Side-chain swaps in a nanobody against a blue copper domain protein

A histidine, set beside a proline in a surface loop, marked the site on this blue (type 1) copper domain-containing protein. A neighbouring helix presented a tryptophan, a leucine and acidic side chains.

Target sequence: MRRRDFLASVGGTAVAVSVAGCSSSGGTGTSENEYDIGMSTSAFRPAEFAVAPGTTVVWRNTSGTAHTVTAYDDQIPDSADFFASGDFDSTEAASDAWLQNRGGAIEGGATYEHTFTVPGTYEYFCVPHEGAGMVGTIEVTENATRTPKDPGTDTDGTAIGTE

Starting nanobody: QVQLQESGGGLVQPGGSLRLSCAASGSIFSIFLMGWYRQTPGNQRELVATIRVSGIKKYADSLKGRFTISRENAENTVYLQMNSLKPEDTAIYYCKYIYTDRSGTLYDYWGQGTQVTVSS

This is the structural model for those sequences.
């Protein structure tokens, strides 16, 4: 019954995918998508993003200004995991951390990622720029295809209302 | 320059209510936090309540639900509803705003204070 051993190997080889690690760290990649949502000076781009359950969403700070990605803990599905850059357990903890020490900062060029498993609507924001309208939405639905990123589009979505 | 305008203080009988307001005007990129502090002579300012733009509120434990902080969506205005006032609540009440610039740098601003006097 070597087939079973093979399957286990394959399972481990799929893990070889260390590949999986490689893919996710995919920095060598050419065709691989390096981020899904850009963070401009004061906006998530796109502000609304749709994915299927099990998708890892990658944010990249495309600006020179530090940002955060922070869920509203009362605005995500009840069974969903909370998420915040810097690994805080609540919206309050993440906000306090920025106030004290810029906790959760995603510096220019850096990334943050989260895997969405529970279907539903997820509201999130940038802690320092919430007052400027830097908010976003992830829709997790079984019919979704990943929304194309468009960090170069300057129309709409900024609280400043310019462009 | 950011300007803070406080109103609503004054003299009130024990058990009465007051509503403080504080509005920010001037060149503001992003508000981070709004709040109220109070000070009695010879003491440091103490927290009364804060509200983040996210809606997260904090209160001093000693106030036990007598005070409610809220904000106005359109006007960068913070309110403090003070109910069941006691003589111990007599103090100068200061509003505080923390705002950010485009870089995320925080700036603290204090109002001039408004006197609240609770006496029988």
């Amino acid at each position: 019954m070597r087939r079973r051993d093979f399957l286990a190997s394959v399972g481990g080889t799929a893990v070889a995918v260390s590949v999986a690690g490689c893919s996710s760290s995919g920095g060598t990649g050419t065709s691989e998508n390096e981020y899904d949502i850009g963070m401009s000076t004061s906006a998530f781009r796109p502000a609304e993003f749709a994915v299927a359950p099990g998708t890892t969403v990658v944010w990249r700070n495309t600006s020179g200004t530090a940002h955060t990605v922070t869920a509203y803990d009362d605005q995500i599905p009840d069974s969903a995991d909370f998420f915040a850059s810097g690994d805080f357990d609540s919206t309050e903890a993440a906000s306090d951390a920025w106030l004290q020490n810029r906790g959760g900062a995603i510096e220019g060029g850096a990334t943050y990622e989260h895997t969405f498993t529970v279907p539903g609507t997820y509201e999130y924001f940038c802690v320092p720029h919430e007052g400027a309208g830097m908010v976003g939405t992830i829709e997790v639905t079984e019919n979704a295809t990943r929304t194309p990123k468009d960090p170069g589009t300057d129309t709409d979505g900024t609280a400043i209302g310019t462009e | 320059q950011v300007q803070l305008q406080e109103s609503g203080g004054g003299l009130v009988q024990p058990g009465g209510s007051l509503r403080l307001s504080c509005a920010a005007s001037g060149s503001i990129f992003s508000i981070f936090l709004m709040g109220w502090y109070r000070q009695t002579p010879g003491n440091q300012r103490e927290l009364v309540a804060t509200i983040r733009v996210s809606g997260i509120k904090k209160y001093a434990d000693s106030l036990k639900g007598r005070f409610t902080i809220s904000r106005e969506n359109a006007e960068n205005t913070v309110y403090l509803q003070m109910n069941s006032l006691k003589p111990e609540d007599t103090a100068i009440y200061y509003c505080k705003y923390i705002y950010t610039d485009r870089s995320g740098t925080l700036y603290d601003y204090w109002g001039q204070g408004t006197q609240v006097t609770v006496s029988s």

All structures and outcomes here were computed from models of the binding interface, and none was measured. Residues are numbered sequentially along each chain, not by an antibody scheme.

At the start, the nanobody's CDR1 lay against the target's V127 to A132 stretch and reached W98 and L99. CDR2 faced the helix carrying E92 and D96, while CDR3 met T41, P128 and H129. Both chains had an arginine at position 102. Every swap below was made in the nanobody, and each variant was compared with the working design, the best one up to that point.

1. R102Y left predicted binding about the same. At this CDR3 position, tyrosine rested against target T41 as arginine had, and the backbone hydrogen bond to target H129 remained. A main-chain bond needs no particular side chain, which may explain the tolerance. The swap was not kept.

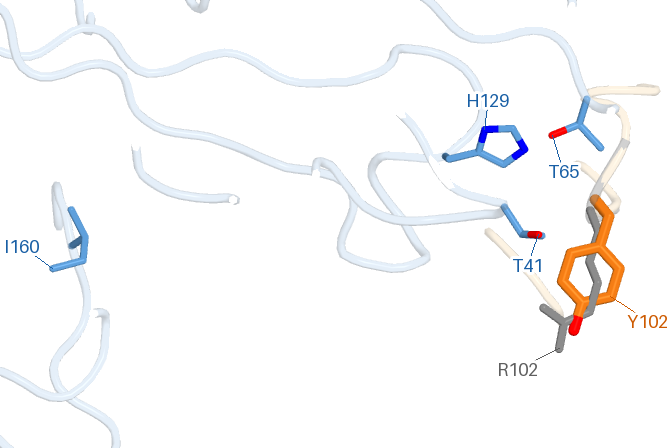
R102Y near target T41, T65, H129 and I160, with the old side chain gray, the new one orange and target residues blue. The close-ups each come from a single predicted structure, whose polar contacts are dashed; only those that persist from model to model count as bonds in the text.

2. R52K/R102I was predicted to stabilize the complex and became the working design. In CDR2, lysine preserved arginine's salt bridge to target D96 and its contact with S95, adding a hydrogen bond to that serine. I102 kept the contacts with target T41 and H129, and the backbone of binder G104 gained a hydrogen bond to target W98. The added bonds may have helped, but neither swap was tested alone.

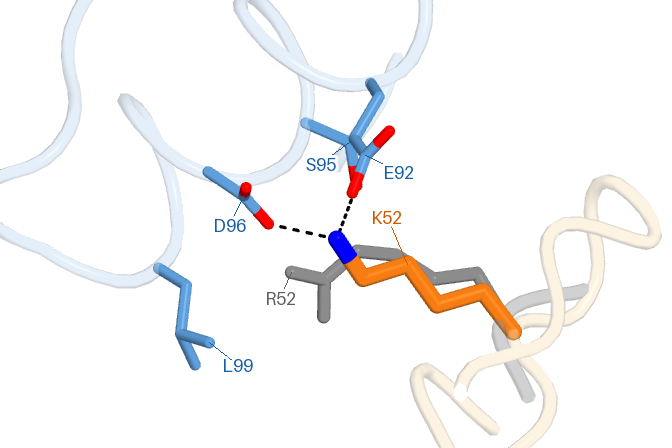
R52K beside target E92, S95, D96 and L99.

3. K52A/I102R came out behind in the prediction. Alanine made no lasting contact where lysine had engaged target S95 and D96. The restored arginine held the backbone bond to target H129 but no longer leaned on T41. Losing a positive charge opposite the acidic helix was a plausible cause, though the swaps were not separated.

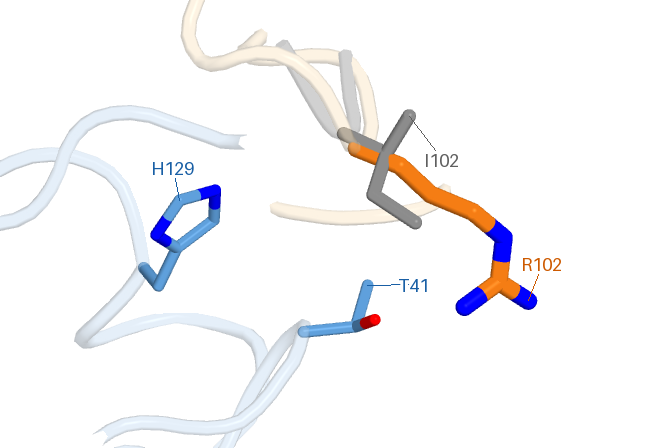
I102R with target T41 and H129.

4. With T100S, the modelled interaction got stronger, and the swap was carried forward. Serine in CDR3 retained threonine's hydrogen bond to the backbone of target P128 and also settled against the proline. Dropping a methyl group may have eased the fit, although threonine had managed similar packing in the starting design.

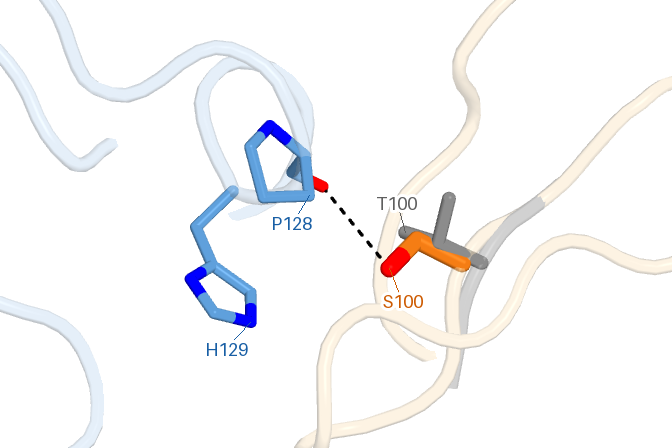
T100S next to target P128 and H129.

5. G104A made no clear difference in the prediction, so the working design kept glycine. The new methyl group in CDR3 touched target W98 and P128, and the backbone bond to target R102 survived while that to W98 disappeared. The backbones of binder I102 and S103 gained bonds to target T65, with S103 releasing target R102. These gains and losses apparently cancelled.

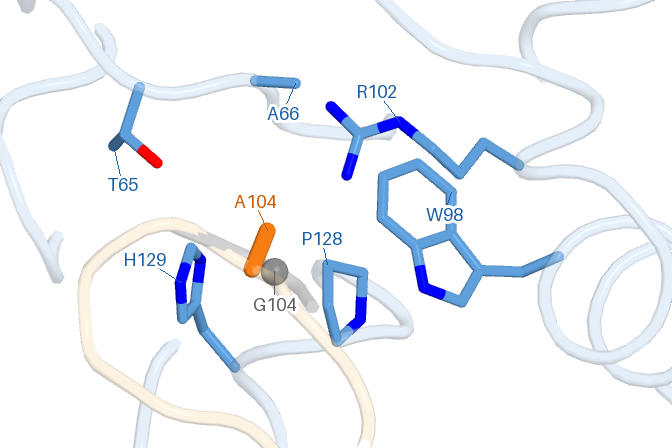
G104A among target T65, A66, W98, R102, P128 and H129.

6. F32I/G104A was predicted to boost binding, and both swaps joined the working design. In CDR1, phenylalanine had contacted target L99 and V127, whereas isoleucine contacted L99 and P128. A104 again nestled against target W98 and P128. Among other shifts, binder S30 reached target H129 and binder S54 reached target Y72, while K52 lost its hydrogen bond to target S95. Since G104A alone had been neutral, the gain pointed to the smaller, branched I32, by itself or in concert with A104.

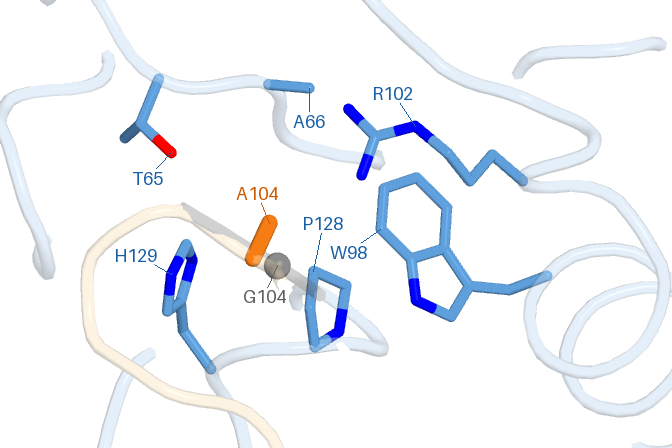
G104A, from the paired swap, with target T65, A66, W98, R102, P128 and H129.

7. L33I/I98Y was predicted to destabilize the complex. Both original residues, in CDR1 and CDR3 respectively, had only grazed target L99. I33 made fuller contact with it, while Y98 stayed marginal. Other contacts appeared too, including a salt bridge from binder K58 to target E92, so the contacts did not explain the setback.

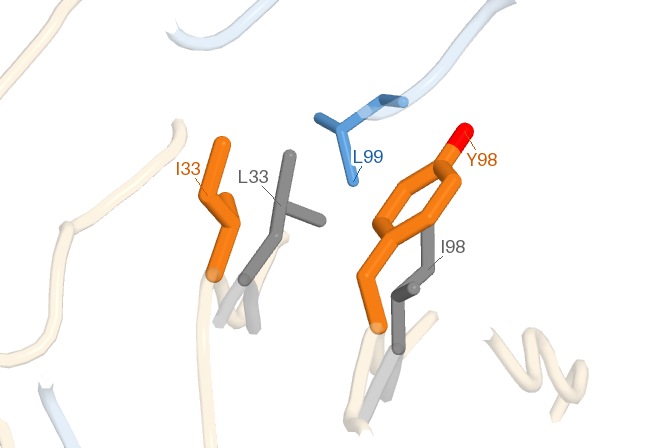
L33I and I98Y near target L99.

8. S30L/S54N came out far behind in the prediction. The variant could not be placed reliably on the target, leaving its contacts unknown. Previously, S30 in CDR1 had hydrogen-bonded to the backbone of target P128, G131 and A132. S54 in CDR2 had sat against target Y72 and F125, with a backbone bond to E130. Leucine lacks serine's hydroxyl and both replacements were bulkier, so either could have spoiled a close fit.

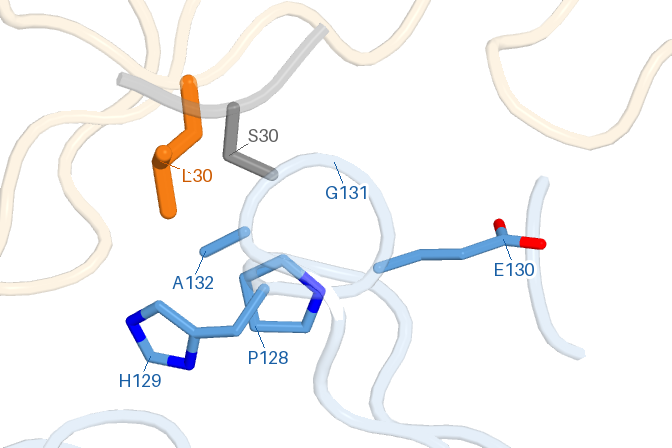
S30L beside target P128, H129, E130, G131 and A132.

9. After V53L, the modelled interaction was essentially unchanged, and valine stayed. Either side chain at this CDR2 position lay against target E130. Hydrogen bonds from binder S30 to target A132 and from the binder S54 backbone to target E130 vanished without evident cost, suggesting that neither was indispensable.

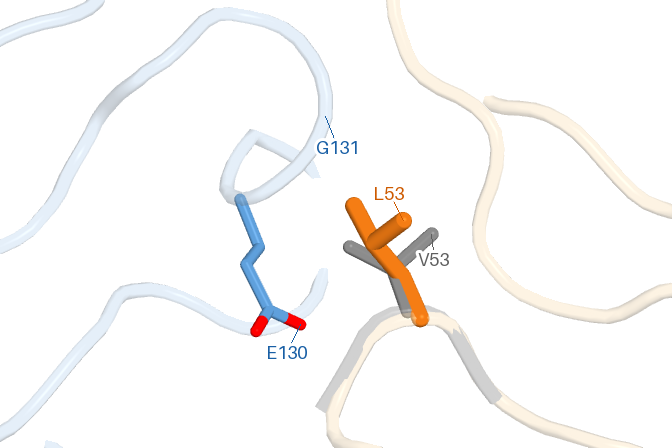
V53L with target E130 and G131.

10. S103I/A104L was predicted to diminish binding sharply. Position 103 lost its backbone bond to target T65 and found no stable replacement. L104 spread across target A66, W98, P128 and H129 but gave up the backbone bond to target R102. Meanwhile, binder I32 and S100 lost their packing against target P128, as did binder S30 against H129. The added bulk may have wedged these neighbours away from the loop.

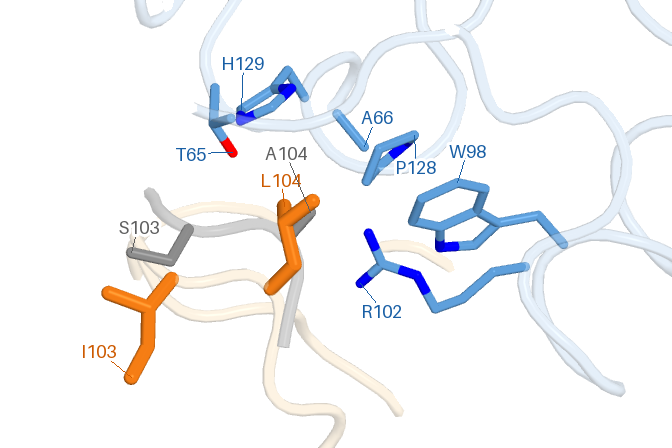
S103I and A104L among target T65, A66, W98, R102, P128 and H129.

11. With I31F, the modelled interaction got weaker. This CDR1 residue only brushed target G131, whether as isoleucine or as phenylalanine. The aromatic ring gained nothing at the interface, and the contacts offered no reason for the decline.

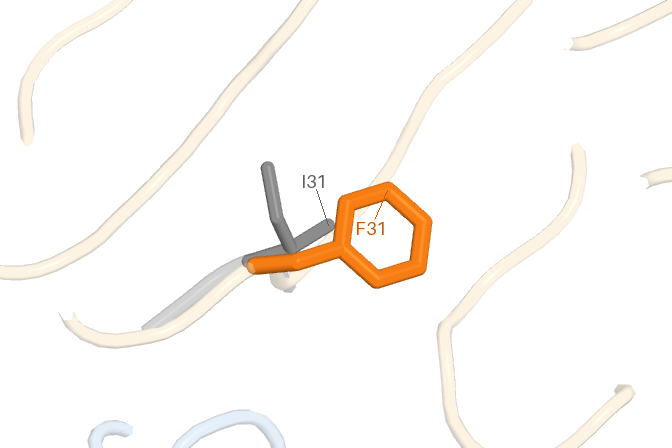
I31F, with no target residue near enough to be drawn.

12. I32N/L106A was predicted to destabilize the complex greatly. Asparagine traded isoleucine's nonpolar contacts with target L99 and P128 for hydrogen bonds to the backbone of V127 and G131. In CDR3, alanine scarcely reached target W98 and L99, which leucine had covered. Together the swaps withdrew hydrophobic cover from the same patch, and the new polar bonds apparently could not compensate.

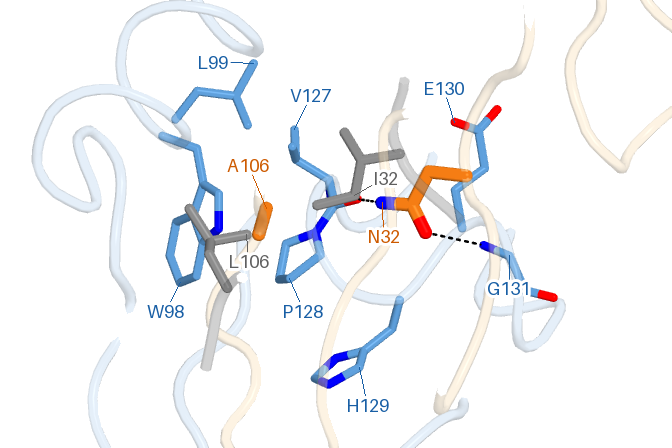
I32N and L106A facing target W98, L99 and the V127 to G131 stretch.

13. S54R came out behind in the prediction. Arginine hydrogen-bonded to target Y72 and formed a salt bridge with E123, but serine's contact with F125 and backbone bond to E130 were gone. Binder I56 also parted from target T91 and E92. Accommodating the long side chain probably disturbed CDR2 more than the salt bridge repaid.

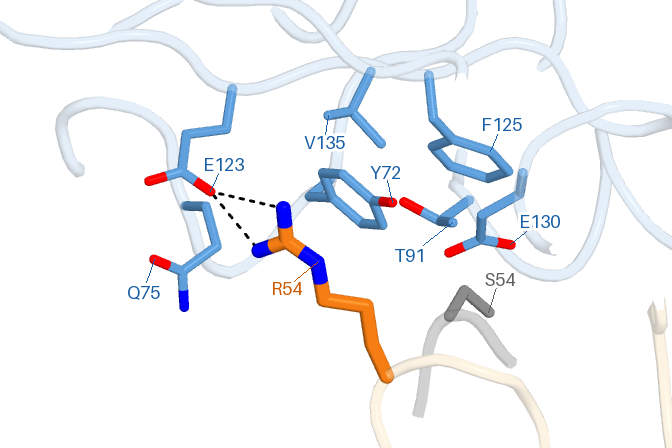
S54R with target Y72, T91, E123, F125 and E130.

14. S54I was predicted to diminish binding. Isoleucine touched target F125 and E130 but lost the Y72 contact and the backbone bond to E130. Binder V53 slipped off target E130, and binder S30 lost its bond to target A132. With both a charged and a hydrophobic replacement faring poorly, size seemed the likelier constraint at position 54.

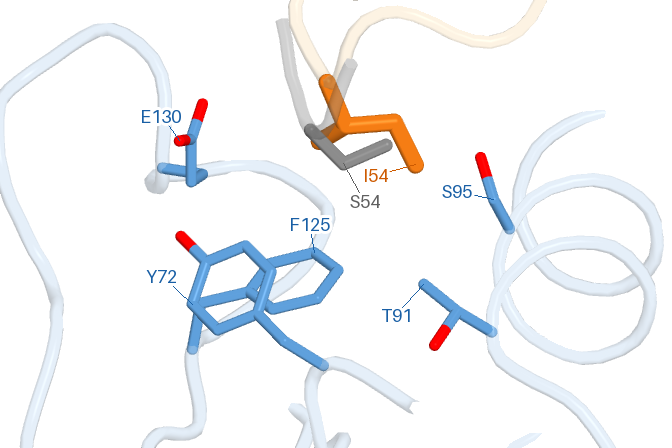
S54I among target Y72, T91, S95, F125 and E130.

15. K52G/S100T weakened the modelled interaction. Glycine gave up lysine's contact with target S95 and its salt bridge to D96, and a new bridge from binder K58 to target E92 did not rescue the variant. Position 100 now simply rested on target P128, as either serine or threonine. The missing lysine was the more visible loss, but this variant also reversed a favorable swap, so both may have contributed.

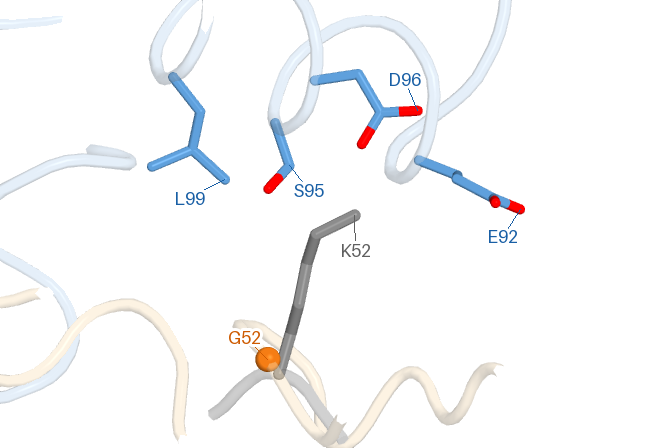
K52G opposite target E92, S95, D96 and L99.

16. K52R/S54L fell far behind in the prediction. Arginine kept the salt bridge to target D96 but not the contact with S95. Leucine lay against target Y72, F125 and E130 without the backbone bond to E130. Binder I56 again left target T91 and E92, and binder S30 lost its bond to target A132. The pattern echoed the other large residues at position 54, though K52R may have added to the damage.

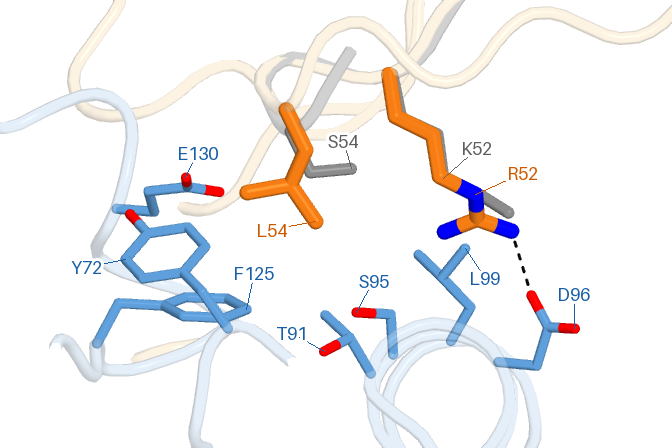
S54L and K52R near target Y72, T91, S95, D96, F125 and E130, with the old binder laid onto the new pose.

17. I102Q came out about level in the prediction and was not adopted. Like isoleucine, glutamine touched target T41 while its backbone bonded to T65 and H129. As with R102Y, the main chain seemed to matter more here than the side chain's chemistry.

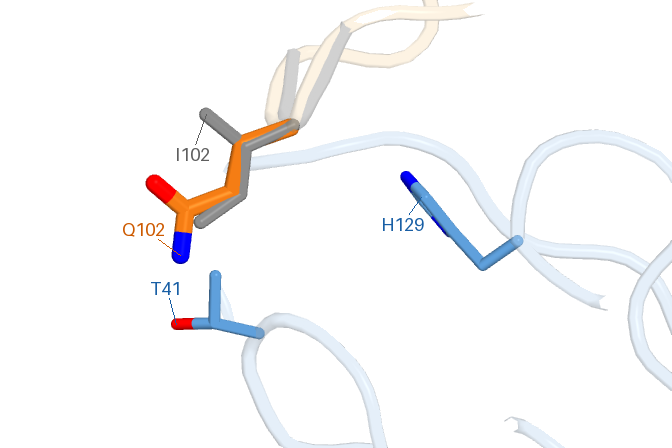
I102Q beside target T41 and H129.

The best design overall was variant 6, which carried F32I/R52K/T100S/R102I/G104A. It came out far ahead of the starting nanobody in the prediction, and its interface was modelled with confidence.

Final nanobody: QVQLQESGGGLVQPGGSLRLSCAASGSIFSIILMGWYRQTPGNQRELVATIKVSGIKKYADSLKGRFTISRENAENTVYLQMNSLKPEDTAIYYCKYIYSDISATLYDYWGQGTQVTVSS

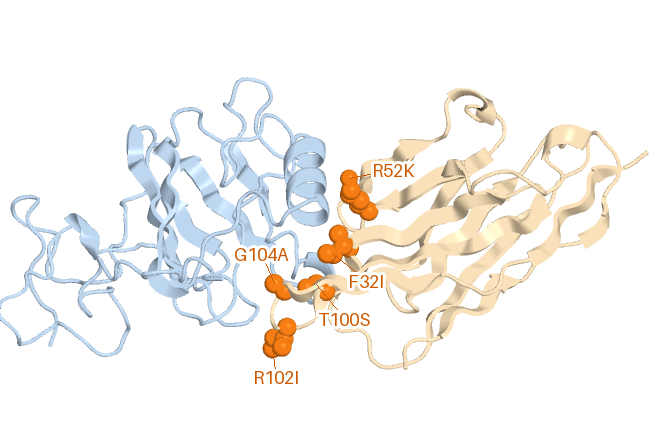
The whole final complex, with the target pale blue, the binder pale orange and side chains that differ from the start as orange spheres.

The predictions favored a close, nonpolar fit over target W98, L99 and P128, supplied by binder I32, A104 and L106. Isoleucine was preferred to phenylalanine at 32, glycine or alanine served at 104, and serine was preferred to threonine at neighbouring position 100. Against the target's acidic helix, they favored a positive side chain at binder position 52, with lysine bridging to D96 in the best design.

Small serines suited binder position 30, which bonded to the backbone around target H129, and position 54, beside target Y72, F125 and E130. Binder position 102 held target H129 through its main chain and accepted varied side chains, while 53 took valine or leucine.

The predictions argued against enlarging binder S54, adding bulk at 103 and 104 together, or stripping hydrophobic side chains from 32 and 106 together. Swaps at the marginal positions 31, 33 and 98 also fared poorly. Overall, they favored compact side chains that let their neighbours stay seated over larger ones that gained contacts at those neighbours' expense.